Q: The target is the DNA-binding ARID domain of human AT-rich interactive domain-containing protein 3A, with this sequence: DPKRKEFLDDLFSFMQKRGTPVNRIPIMAKQVLDLFMLYVLVTEKGGLVEVINKKLWREITKGLNLPTSITSAAFTLRTQYMKYLYPYECEKR

The starting design is a 64-residue minibinder: GPEEVLEEMRAMEREFPEVMRPMMRLIRRGPRRNRRRIERLARGLPEDIREVFLELLDKYMRAL

Modelled complex:
């Protein structure tokens, strides 16, 4: 998907210029976390603050094809989004 | 299993050490007898994170 590559290149460049490079992408359920889909799903819901306020992490987890039986998924997705994607979300707003 | 749930709680401890560390000590000593103290301390977590933690604690206690 060319949009995925364009996104990842832009994100990594932005975060490196910001002094917070994306050095490691976390693994969830033995899969590398799909930062592109995470960003798409969260921004479709109105952004990080909206997802937190409306408690939408279970829906996001499903959209990522991750097991909903992982109780800490909401915590992990929230912290990884805050760390790697929220500054980018704010830049693109 | 209980070890997997404990690892999820340790991941939370790495992100929220000031609140989680004393709670983890109480969990190791006896989560049932210390439940009310743990819930009181959990008020130091953001609300959405606290909900996840309490669900993990319940899951851990059921697995013991």
């Amino acid at each position: 998907d060319p949009k995925r590559k364009e996104f990842l290149d832009d994100l990594f460049s932005f975060m490196q210029k910001r002094g917070t490079p994306v050095n490691r992408i976390p693994i969830m359920a033995k899969q590398v976390l799909d930062l592109f889909m995470l960003y798409v799903l969260v921004t479709e819901k109105g952004g990080l603050v909206e997802v937190i306020n409306k408690k939408l992490w279970r829906e996001i987890t499903k959209g990522l094809n991750l097991p909903t039986s992982i109780t800490s998924a909401a915590f992990t997705l929230r912290t990884q989004y805050m760390k790697y994607l929220y500054p980018y979300e704010c830049e693109k707003r | 299993g209980p070890e997997e749930v404990l690892e999820e709680m340790r991941a939370m401890e790495r992100e929220f050490p000031e609140v989680m560390r004393p709670m983890m000590r109480l969990i190791r000593r006896g989560p049932r007898r210390n439940r009310r103290r743990i819930e009181r301390l959990a008020r130091g977590l953001p609300e959405d994170i606290r909900e996840v933690f309490l669900e993990l604690l319940d899951k851990y206690m059921r697995a013991l």

What is the site like?

A: It is mostly helical, with target Phe75 among small residues such as Thr71, Ser72 and Ala74, and positive charges from target Lys55, Arg58 and Arg78. All structures and binding outcomes here are computed, and none is measured.

Q: Does the pair p.Glu8Leu and p.Glu55Thr make the starting design a weaker binder?

A: Yes, it is predicted to be weaker, so both swaps are dropped. Binder Glu8, in helix 1, hydrogen-bonds to target Ser72, while binder Glu55, in helix 4, rests against target Thr71. The variant has no reliable pose. Leucine's side chain cannot hydrogen-bond, which may matter, but either swap could be responsible.

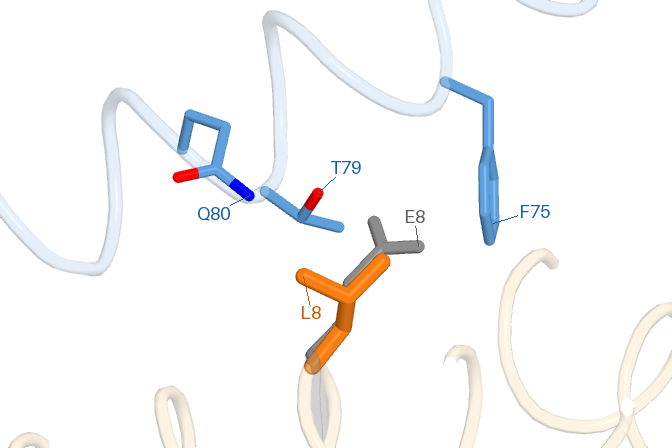
The p.Glu8Leu swap near target Phe75, Thr79 and Gln80, with the old binder laid onto the new pose, the old side chain gray, the new one orange and target residues blue. Dashes in these pictures mark polar contacts in a single prediction; the text follows the consensus of the predictions, so the two can differ.

Q: Should the p.Ala11Val variant bind worse than the best design so far?

A: No, its predicted binding is about the same, and the starting design stays. Binder Ala11, in helix 1, only grazes target Phe75, whereas valine packs against it. Binder Val52 also meets target Thr71, and binder Glu55 forms a salt bridge with target Arg58, yet these additions bring no clear benefit.

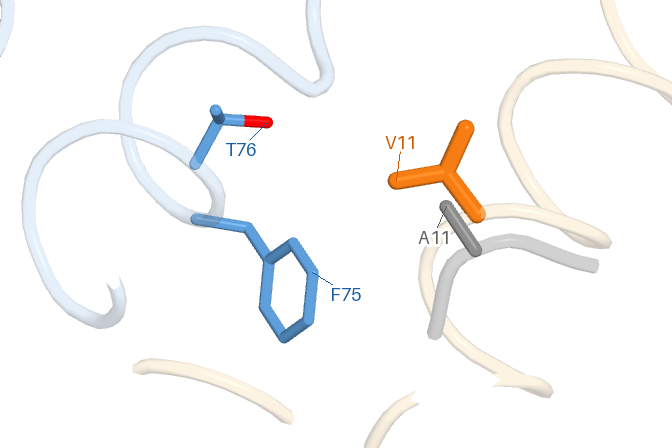
The p.Ala11Val swap with target Phe75 and Thr76.

Q: Would p.Met12Val with p.Pro46Gln count as affinity-maturing?

A: No, the pair erodes predicted affinity and is discarded. Binder Met12, in helix 1, lies against target Phe75, and binder Pro46, in a loop, just brushes target Arg78. The variant cannot be placed with confidence. Valine may lack methionine's reach, or losing proline may loosen the loop.

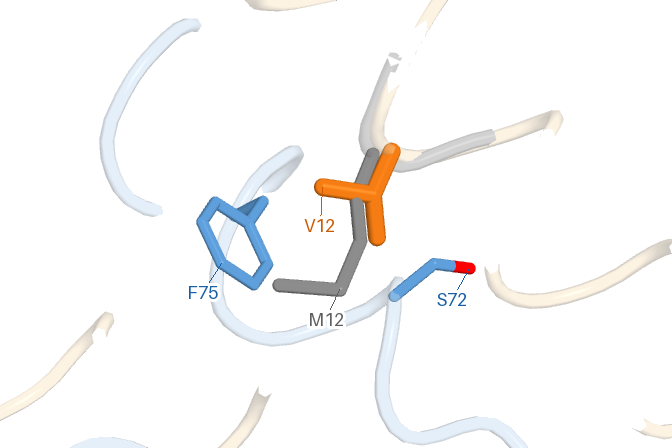
The p.Met12Val swap with target Ser72 and Phe75, the old binder laid onto the new pose.

Q: Do p.Met23Ile and p.Ile49Val weaken binding?

A: No, they are predicted to strengthen it, giving a new best design so far. Binder position 23, in helix 2, has no lasting target contact with either side chain. In helix 4, binder Val49 keeps isoleucine's contacts with target Phe75 and Arg78, and elsewhere binder Glu15 gains target Thr79. The smaller valine may let the surfaces settle together, though neither swap is tested alone.

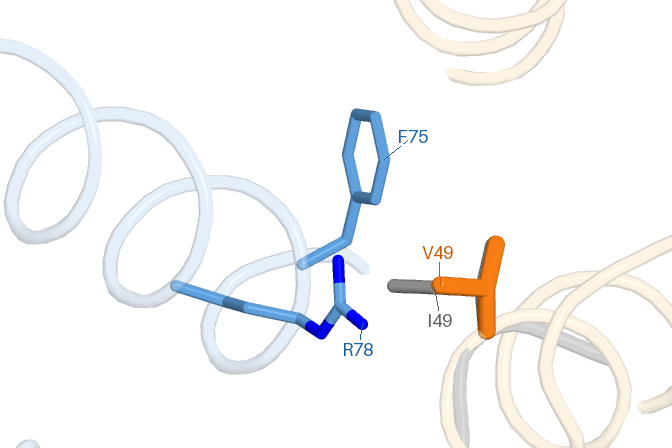
The p.Ile49Val swap with target Phe75 and Arg78.

Q: Should we expect p.Glu15Ile to bind worse than that design?

A: Yes, it is predicted to bind far worse, so glutamate stays. Binder Glu15, in helix 1, lies against target Phe75 and Thr79, and no trustworthy pose emerges with isoleucine. A branched, wholly nonpolar side chain may suit this spot less well than one with a polar tip.

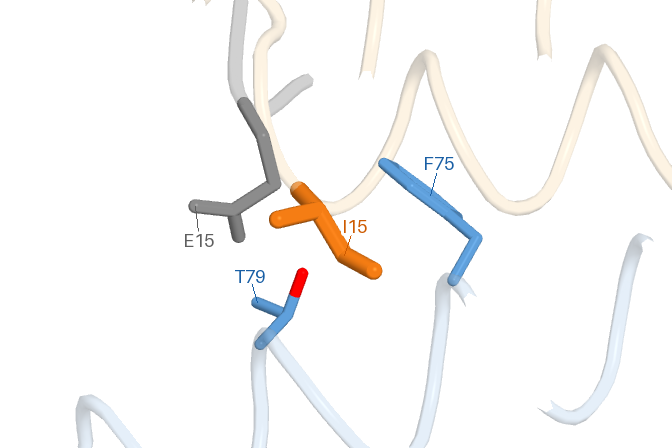
The p.Glu15Ile swap with target Phe75 and Thr79.

Q: Would p.Glu15Asn with p.Val52Leu mature affinity?

A: No, predicted affinity stays flat, and neither is kept. Binder Asn15 retains target Phe75 but loses Thr79. In helix 4, binder Leu52 packs against target Ala74 and Phe75, which valine only skims. Binder Glu8 shifts its hydrogen bonds from target Ser72 to the backbone of Phe75 and Thr76, and binder Glu55 leaves target Thr71. Gains and losses may cancel.

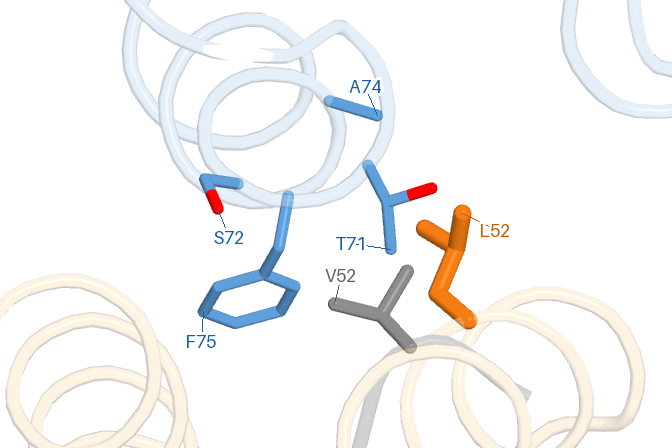
The p.Val52Leu swap with target Thr71, Ser72, Ala74 and Phe75.

Q: Does combining p.Ala11Val with p.Phe16Met make a weaker binder?

A: No, a stronger one in the predictions, and both carry forward. Binder Val11 only brushes target Phe75 and Thr76, while binder Met16, in a loop, meets target Phe75 as phenylalanine does. Binder Glu8 and Lys59 gain hydrogen bonds to the target backbone at Thr71 and Ser69, respectively. Binder Val52 gains target Thr71, and binder Glu15 loses target Thr79. Flexible methionine may fit the ring better, since p.Ala11Val alone changes little, although that trial uses an earlier design.

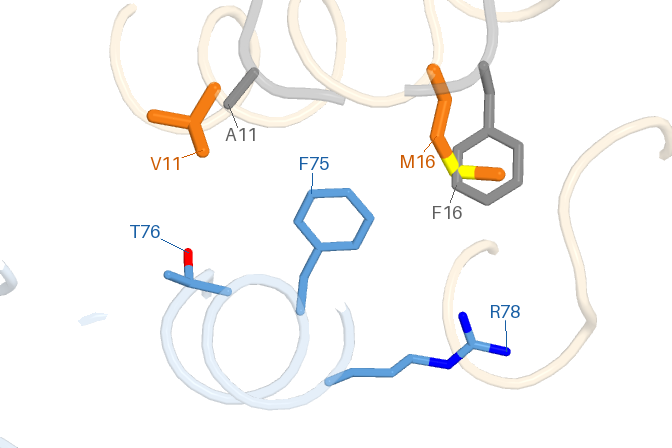
The p.Phe16Met and p.Ala11Val swaps with target Phe75, Thr76 and Arg78.

Q: Should p.Val52Ile bind worse than the best design so far?

A: No, it is predicted to bind better and is kept. Binder Val52 rests on target Thr71, whereas isoleucine reaches target Ala74 and Phe75, and binder Glu15 regains target Thr79. The extra carbon probably fills space beside the ring. Leucine reaches the same residues without a net gain, so shape may matter too, though its accompanying swap clouds the comparison.

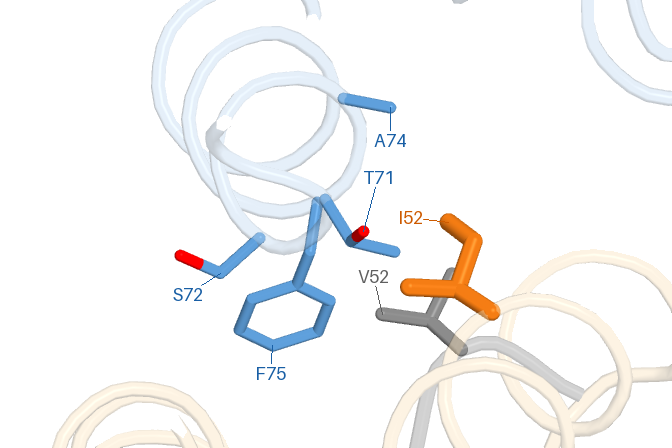
The p.Val52Ile swap with target Thr71, Ser72, Ala74 and Phe75.

Q: Is p.Ile27Val with p.Met61Ile an affinity-maturing change?

A: No, computed affinity is about level, so the pair is left out. Neither binder position, in helices 2 and 4 respectively, holds a steady target contact before or after. Binder Glu15 gains a salt bridge with target Lys83, while binder Asp48 loses touch with target Ile52.

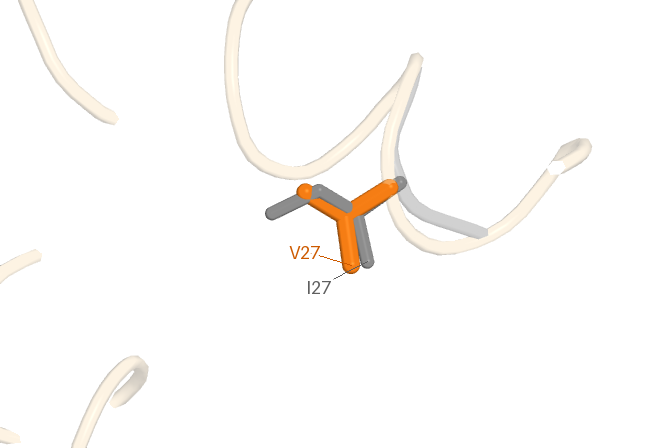
The p.Ile27Val swap, with no target residue close enough to draw.

Q: Do p.Val11Leu and p.Val49Gln weaken binding?

A: Yes, predicted binding is far weaker, and both valines stay. Binder Leu11 loses valine's packing against target Phe75 and only grazes Ser72. Binder Gln49 still meets target Phe75 and Arg78, adding hydrogen bonds to the Phe75 backbone and Thr79. Among other shifts, binder Glu15 moves from target Phe75 and Thr79 to Thr76 and Gln80. The new bonds may not repay disturbed packing and the cost of burying an amide, but the swaps' effects cannot be separated.

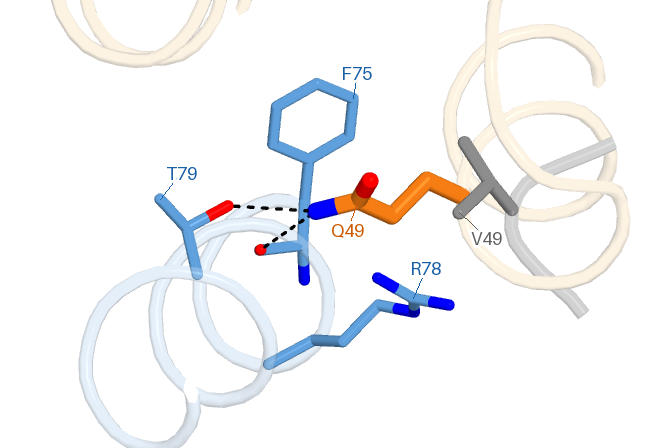
The p.Val49Gln swap with target Phe75, Arg78 and Thr79.

Q: Should a variant with p.Glu4Ala and p.Glu47Asp bind worse than the best design so far?

A: No, it is expected to bind slightly better, and both are adopted. Binder position 4, in helix 1, has no stable target contact either way, and position 47, in helix 4, still only skims target Lys55. Binder Asp48 gains a hydrogen bond to target Trp57, while binder Glu51 loses its packing and salt bridge with target Lys55. Any benefit seems indirect.

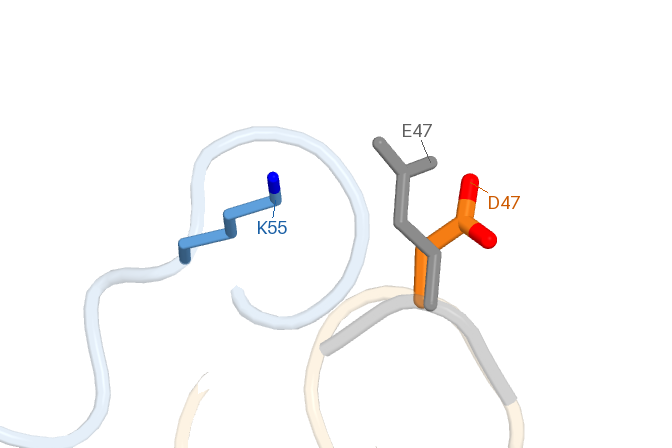
The p.Glu47Asp swap with target Lys55.

Q: Would p.Met9Phe be considered affinity-maturing?

A: Yes, it slightly improves predicted affinity and is retained. Neither side chain at binder position 9, in helix 1, makes steady contact with the target, so the contacts do not explain the gain.

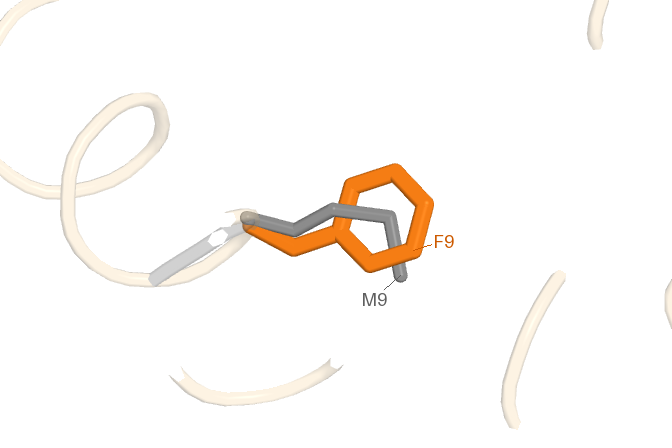
The p.Met9Phe swap, with no target residue close enough to draw.

Q: Do p.Met16Phe and p.Val49Phe make a weaker binder?

A: Yes, a far weaker one by prediction, so both are rejected. Binder Met16 and Val49 both touch target Phe75, with Val49 also against target Arg78. The variant has no dependable pose. The added rings may crowd this patch, but this trial cannot apportion the loss.

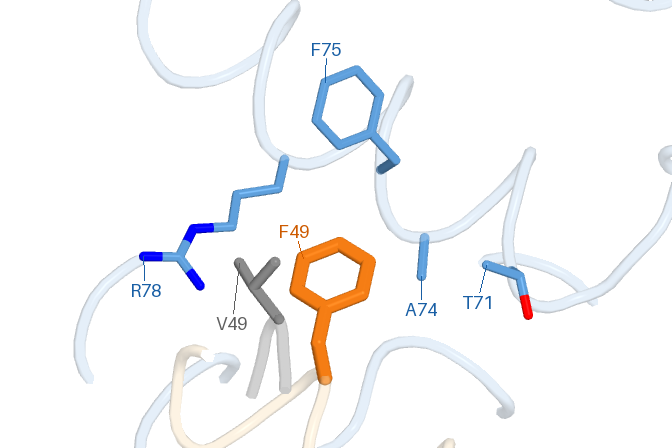
The p.Val49Phe swap with target Thr71, Ala74, Phe75 and Arg78.

Q: Should p.Val49Phe alone bind worse than the best design so far?

A: Yes, modelled binding is far worse, and valine stays. Again the binder cannot be placed reliably, so this swap suffices for a large predicted loss. Phenylalanine is probably too bulky for valine's place against target Phe75 and Arg78.

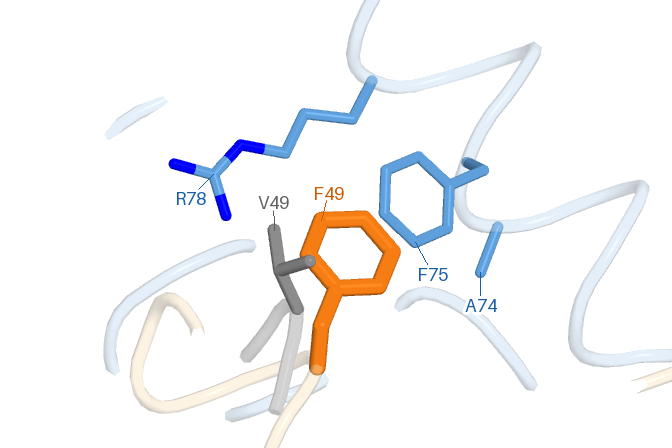
The p.Val49Phe swap with target Ala74, Phe75 and Arg78.

Q: Which design is best overall?

A: It carries p.Glu4Ala, p.Met9Phe, p.Ala11Val, p.Phe16Met, p.Met23Ile, p.Glu47Asp, p.Ile49Val and p.Val52Ile. It is predicted to bind far better than the start, with a confidently modelled interface: GPEAVLEEFRVMEREMPEVMRPIMRLIRRGPRRNRRRIERLARGLPDDVREIFLELLDKYMRAL

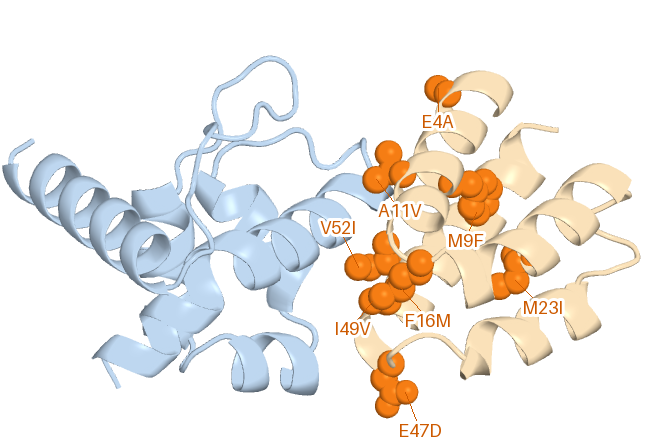
The whole final complex, with the target pale blue, the binder pale orange and side chains that differ from the start as orange spheres.

Q: What does this target want from a binder?

A: The predictions favor a close, largely aliphatic fit around target Phe75, supplied by binder Val11, Met12, Met16, Val49 and Ile52, with polar-tipped Glu15 alongside. Isoleucine at binder position 52 has the clearest support from a single swap.

Polar contacts surround that patch. Binder Glu8 hydrogen-bonds to target Ser72 and the Thr71 backbone, and binder Lys59 to the target's Ser69 backbone. Acidic binder Asp48 engages target Arg78 and Trp57, while binder Glu55 pairs with target Arg58 and joins binder Leu56 against target Thr71.

The predictions argue against phenylalanine at binder position 49 and isoleucine at 15. Less certainly, because the evidence comes from paired swaps, they disfavor glutamine at 49, leucine at 8 and valine at 12. Overall, they favor side chains sized to the space around target Pha75 over simply adding bulk or hydrogen bonds.